Interviewer: The target is a cupin domain-containing protein from Acetobacteraceae: MALGRRVFAGCAICAAIGVATREAGAQPAATRRTILQSAEVPGTNMVTHLVMVEFPANGGNPRHTHPGVTTGLVLEGELELVIDGVPAATLKAGDSLLIPNARPHVERAGAAGCKAAVTFTVEKDKPLASPA

The starting minibinder is: GTTYRVALRRDEDGDWYWLEIETTDEDGKKTVEWYEVPPDTADRIIAILRAAGVDVDDDAVRDMVRIDAETAAKILAIVEAQ

Predicted complex (target, then binder):
Amino acid sequence: MALGRRVFAGCAICAAIGVATREAGAQPAATRRTILQSAEVPGTNMVTHLVMVEFPANGGNPRHTHPGVTTGLVLEGELELVIDGVPAATLKAGDSLLIPNARPHVERAGAAGCKAAVTFTVEKDKPLASPA
Amino acid sequence: GTTYRVALRRDEDGDWYWLEIETTDEDGKKTVEWYEVPPDTADRIIAILRAAGVDVDDDAVRDMVRIDAETAAKILAIVEAQ
Repeated sequence: MALGRRVFAGCAICAAIGVATREAGAQPAATRRTILQSAEVPGTNMVTHLVMVEFPANGGNPRHTHPGVTTGLVLEGELELVIDGVPAATLKAGDSLLIPNARPHVERAGAAGCKAAVTFTVEKDKPLASPA
Repeated sequence: GTTYRVALRRDEDGDWYWLEIETTDEDGKKTVEWYEVPPDTADRIIAILRAAGVDVDDDAVRDMVRIDAETAAKILAIVEAQ
């Protein structure tokens, strides 16, 4: 559990005091990432992926980096995007994004979620994201 | 059949781990899931990976590595229950 450790546990009803509602039994809805197309970039160790990214309502990712360049286009909903060295932006349908190579960033979707088409041009066989 | 690749990295402060799972179905369709896992959960996942022959160095798997379906099922059961 988060800040404010529980000092009582195992009581007959204590698990029912609100705390069980969020972590009892189910993961929050996760961001879905479907790789739609992929191609190796000739003469490099890079691959480019076109990915459909679907954020649930108020979903997001912790602060992270990609091993390459990310571009994208918001298709539905809204995405708050905070990139190190860039003023925070809220992107709406039709807005595009660019995340430079290895630049730490955080994103979070609005109350209606967000659907975006994203291209990752990244080092082959590296994970798409790493914690920052 | 379905195939799997995974990577695991620890946050710099050691408060959580980032688990990435790539799933490729029978039709070749790929999805990628990211999980935040606490240290005690990560320890269980690391033990499963080592038992499956995955090289885990400094509590990390830094490149995407293929794992078999049995190993993936154990890991997914853990992260989907948290």

Designer: All structures and binding effects here are computed, not measured.

Interviewer: What does the binder mutation p.Glu20Phe do?

Designer: Glu20, on strand 2, rests against target Pro127 and Leu128 and hydrogen-bonds to the backbone of Leu128 and Ala129. With phenylalanine, predicted affinity decreases sharply. The ring touches Pro127 and Ala129 but cannot make those bonds, which probably explains the loss.

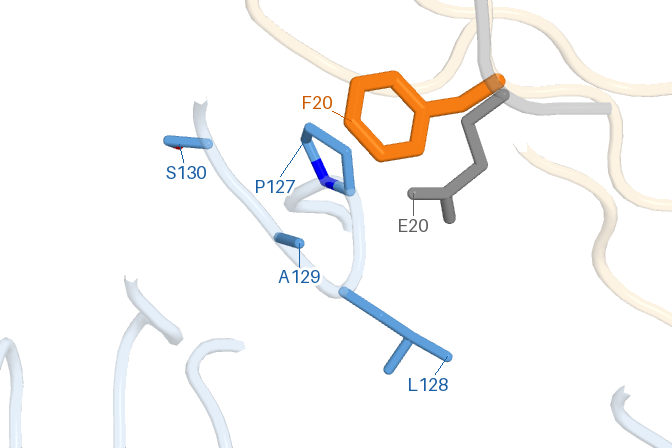
The mutation p.Glu20Phe, with the old side chain gray, the new one orange and target Pro127 to Ser130 blue. Throughout, dashed lines are the polar contacts of just the one model drawn; the discussion ignores those that don't recur across predictions.

Interviewer: And p.Lys30Asp, on strand 3?

Designer: Lys30 lies against target Ile35, and their backbones share a hydrogen bond. This variant is a much poorer predicted binder. The pose shifts, yet both contacts survive, so they don't explain the drop.

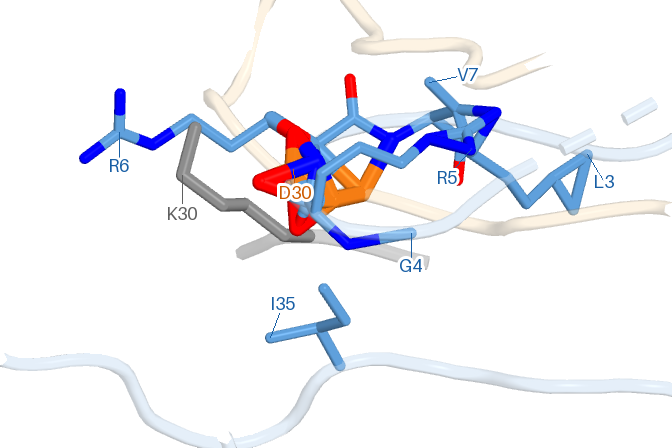
Position 30 in p.Lys30Asp, with target Ile35 and Leu3 to Val7.

Interviewer: What about p.Gln82Phe, at the binder's C-terminus?

Designer: Gln82 has no lasting contact with the target. The variant comes out behind in the prediction. Phe82 meets target Ala24 and Gly25 and forms a backbone hydrogen bond with Ala26, but the binder shifts, perhaps compromising its fit elsewhere.

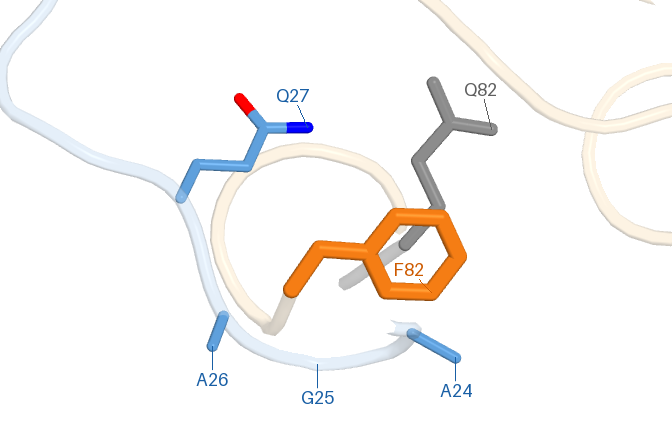
The mutation p.Gln82Phe beside target Ala24 to Gln27.

Interviewer: How does p.Trp34Gln fare?

Designer: Trp34, on strand 3, spans target Arg33, Asn61, His64, His66 and Ala129. Glutamine is predicted to destabilize the complex. It only grazes Arg33, Leu128 and Ala129, the pose moves, and binder Val32 loses its backbone pairing with Arg33. This patch seems to need a broad ring.

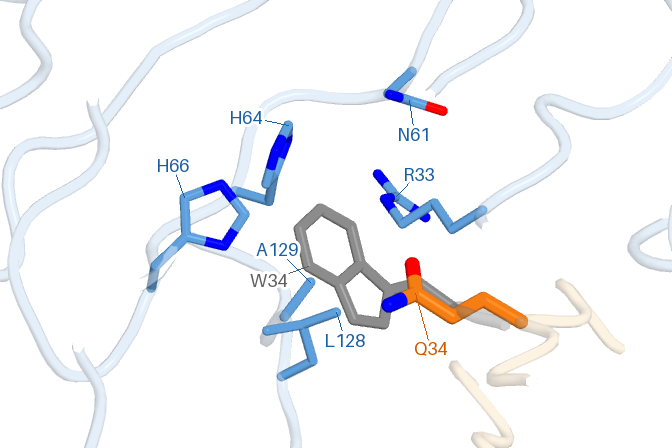
The mutation p.Trp34Gln among target Arg33, Asn61, His64, His66, Leu128 and Ala129.

Interviewer: And p.Met64Phe, in a loop?

Designer: Met64 contacts target Asp125 and Pro127, bonding backbone to backbone with Asp125. Predicted affinity decreases greatly, and the variant has no reliable placement. A rigid ring may not fit where flexible methionine does.

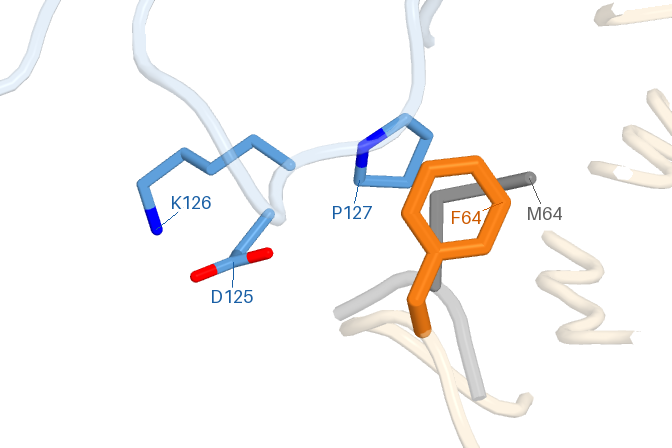
Position 64 in p.Met64Phe, with target Asp125, Lys126 and Pro127.

Interviewer: What happens with p.Lys30Phe?

Designer: This replaces the lysine paired with target Ile35, and it comes out far behind in the prediction. Phe30 touches Ile35 and Ser38 in a shifted pose, without the backbone bond. Hydrophobic bulk apparently cannot stand in for lysine.

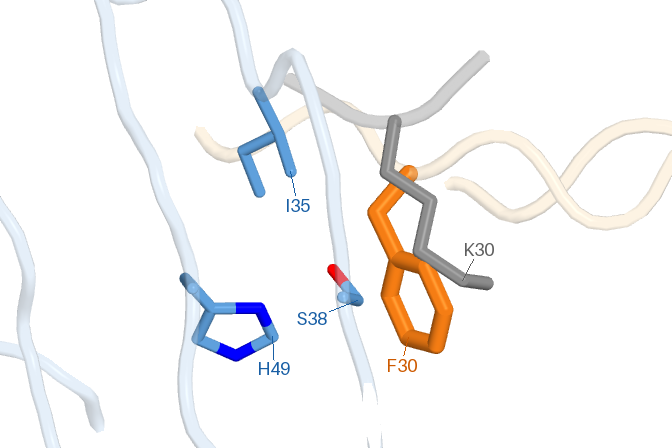
The mutation p.Lys30Phe near target Ile35, Ser38 and His49.

Interviewer: And p.Lys30Gln, at that same contact with target Ile35?

Designer: It is predicted to destabilize the complex severely, leaving the pose uncertain. Acidic, aromatic and neutral polar replacements all remove a positive charge, so that charge may matter, although Lys30 shows no salt bridge to the target.

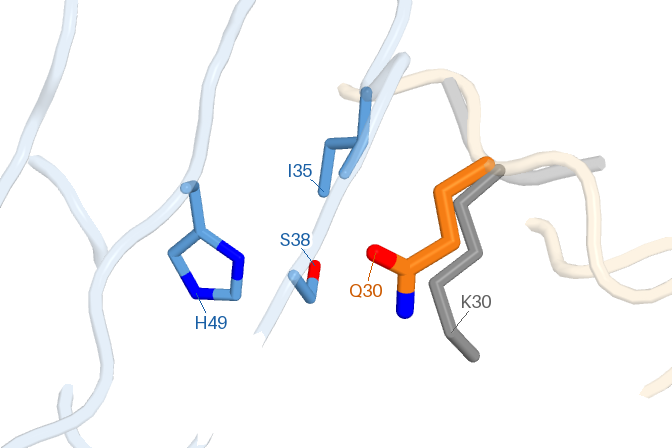
The p.Lys30Gln variant laid onto the parent's pose, with target Ile35, Ser38 and His49.

Interviewer: What does p.Glu33Lys do?

Designer: Glu33, on strand 3, only brushes target Thr31 and Arg33. The variant is a poorer predicted binder. Lys33 keeps a faint contact with Arg33, and repulsion between their positive charges is a plausible cause.

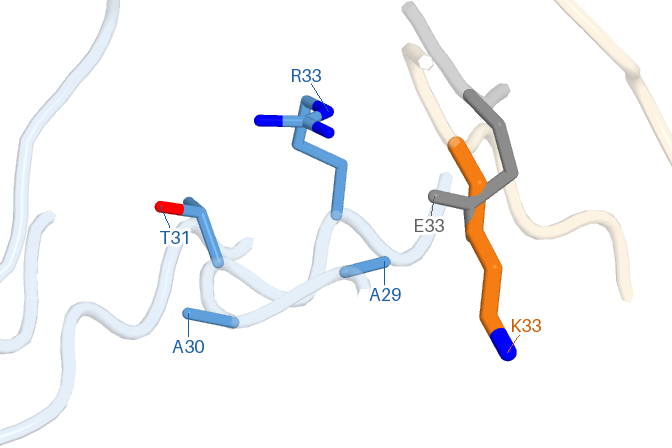
The mutation p.Glu33Lys beside target Ala29, Ala30, Thr31 and Arg33.

Interviewer: How about p.Gln82Thr?

Designer: The parent's terminal glutamine has no regular target partner, and with threonine, predicted affinity is essentially unchanged. The pose shifts, but Thr82 finds no steady partner either, which may be why it matters little. The starting design remains the parent.

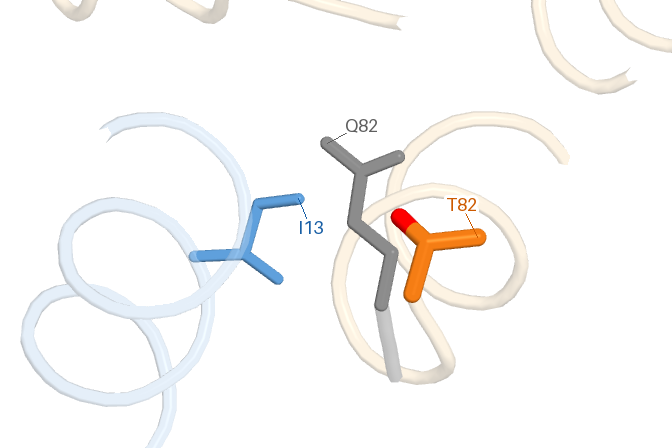
The mutation p.Gln82Thr with target Ile13, the parent laid onto the variant's pose.

Interviewer: What about p.Glu20Val?

Designer: It replaces the glutamate bonded to the backbone of target Leu128 and Ala129. Predicted affinity decreases steeply, and no dependable pose emerges. Like phenylalanine, valine has no side-chain group to accept hydrogen bonds, which is the likely problem.

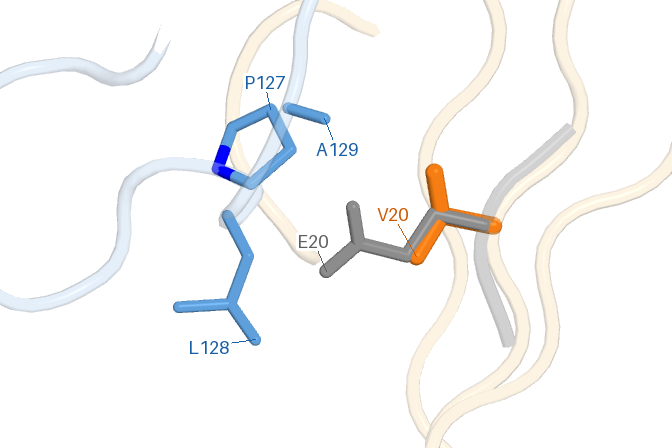
The p.Glu20Val variant laid onto the parent's pose, with target Pro127 to Ala129.

Interviewer: And p.Glu20Asp, facing the same stretch of target backbone?

Designer: This is a far poorer predicted binder, with no trustworthy placement. Aspartate keeps the charge but is one methylene shorter, suggesting that the carboxylate needs glutamate's reach.

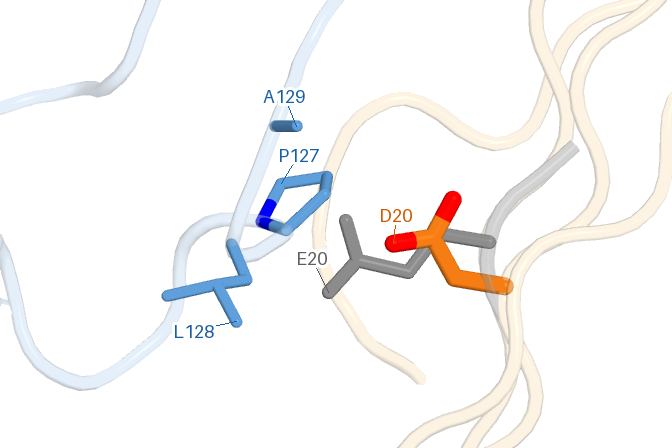
Position 20 in p.Glu20Asp, with target Pro127, Leu128 and Ala129.

Interviewer: What happens with p.Asp63Glu?

Designer: Asp63, in a loop, forms a salt bridge with target Lys126. The variant comes out behind in the prediction. Glu63 loses the bridge and merely skims target Asp125 and Pro127, so the extra length probably misplaces the charge.

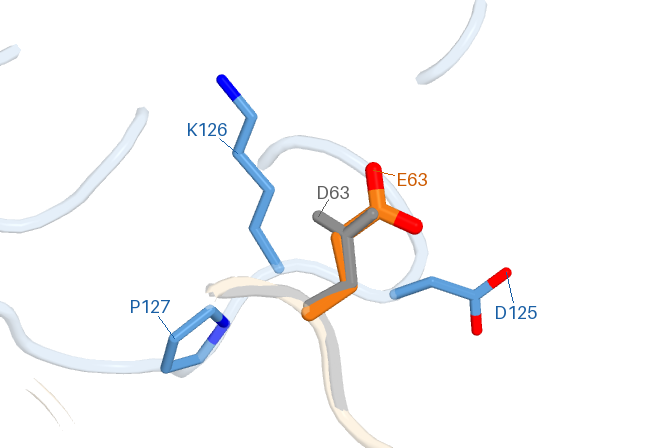
The mutation p.Asp63Glu beside target Asp125, Lys126 and Pro127.

Interviewer: And p.Asp63Ser, replacing that same partner of target Lys126?

Designer: Predicted affinity decreases. Serine makes only glancing contact with target Asp125 and Pro127. Both replacements lose the salt bridge, which points to it as aspartate's contribution.

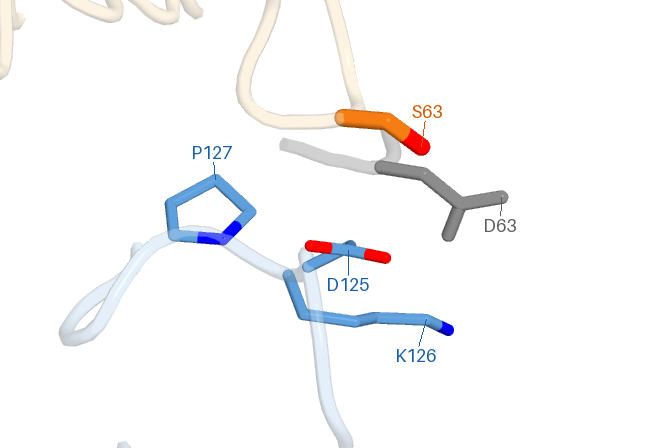
Position 63 in p.Asp63Ser, with target Asp125 to Pro127.

Interviewer: How does p.Arg9Glu fare?

Designer: Arg9, on strand 1, lies against target Pro127 and Pro131 and hydrogen-bonds to Ser130 and the backbone of Ala129. The mutation is predicted to stabilize the complex, and this variant becomes the parent. Glu9 retains just the Ser130 bond and the Pro131 contact, while binder Trp34 takes over from Val32 against target Leu128. Glutamate may suit the serine better, but the contacts don't clearly explain the gain.

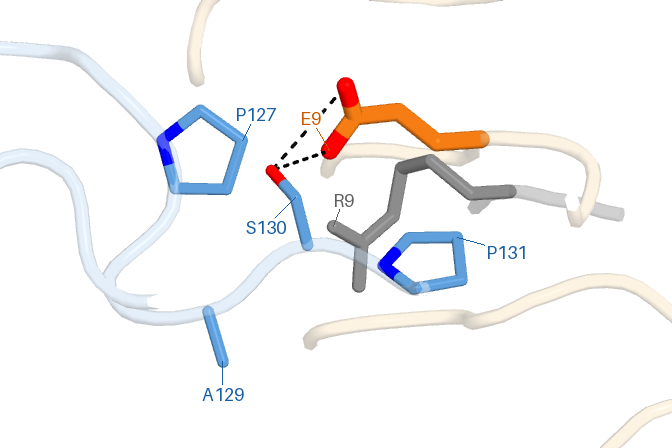
The mutation p.Arg9Glu with target Pro127, Ala129, Ser130 and Pro131.

Interviewer: What does p.Asp11Asn do on that parent?

Designer: Asp11, in a loop, rests on target Pro131. Predicted affinity increases, so Asn11 joins Glu9 in the parent. It still touches Pro131, and neighboring binder Glu12 gains a backbone hydrogen bond with target Ala132. Binder Val32 regains target Leu128, while Trp34 loses it and His64. Removing a negative charge may let the loop settle nearer the end of the target chain.

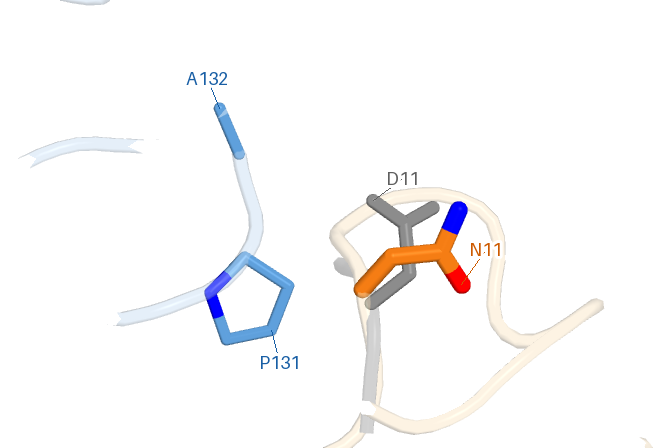
The mutation p.Asp11Asn beside target Pro131 and Ala132.

Interviewer: And p.Glu20Gln?

Designer: In this parent, Glu20 still touches target Pro127 and Leu128 and bonds to the backbone of Leu128 and Ala129. The variant is a poorer predicted binder. The pose shifts, and Gln20 keeps only the Ala129 bond. Glutamine has the reach, but its amide probably cannot accept bonds from both backbone NH groups as a carboxylate can.

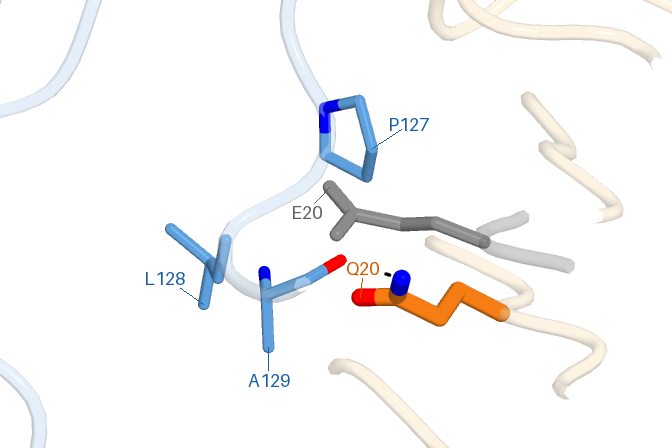
Position 20 in p.Glu20Gln, with target Pro127 to Ala129.

Interviewer: Which design is best overall?

Designer: The one carrying p.Arg9Glu and p.Asp11Asn. It is a far better predicted binder than the start, with a confidently modelled interface. Its sequence is: GTTYRVALERNEDGDWYWLEIETTDEDGKKTVEWYEVPPDTADRIIAILRAAGVDVDDDAVRDMVRIDAETAAKILAIVEAQ

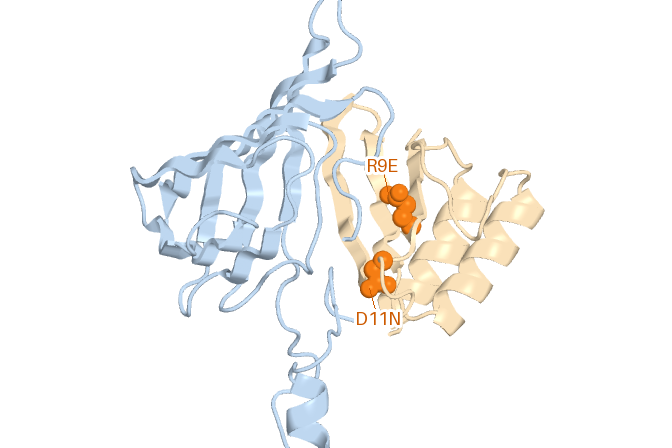
The whole final complex, with the target pale blue, the binder pale orange and the side chains changed by p.Arg9Glu and p.Asp11Asn as orange spheres.

Interviewer: So what does this target want from a binder?

Designer: The predictions favor a binder that pairs with the target's strand at Arg33 to Ile35 and follows its loop from Asp125 to Ala132. Binder Lys30 and Val32 make the strand pairing, with lysine preferred to every replacement tried at 30. Nearby, a broad aromatic side chain at 34 covers target Arg33, Asn61, His66 and Ala129.

Along the target's loop, they favor acids of particular lengths: glutamate at binder position 20 for the backbone of Leu128 and Ala129, and aspartate at 63 for Lys126. They also prefer flexible methionine at 64, glutamate over arginine at 9, and neutral asparagine over aspartate at 11. Binder Arg5, Ala7, Glu12, Trp16, Trp18, Val32 and Glu36 make contacts too, but no variant tests them.

The predictions argue against shortening or neutralizing Glu20, giving up the salt bridge at 63, shrinking Trp34 to glutamine, or placing lysine at 33 or phenylalanine at 20, 30, 64 or 82. At 20 and 63, keeping the charge is not enough, and its exact placement appears to count as well.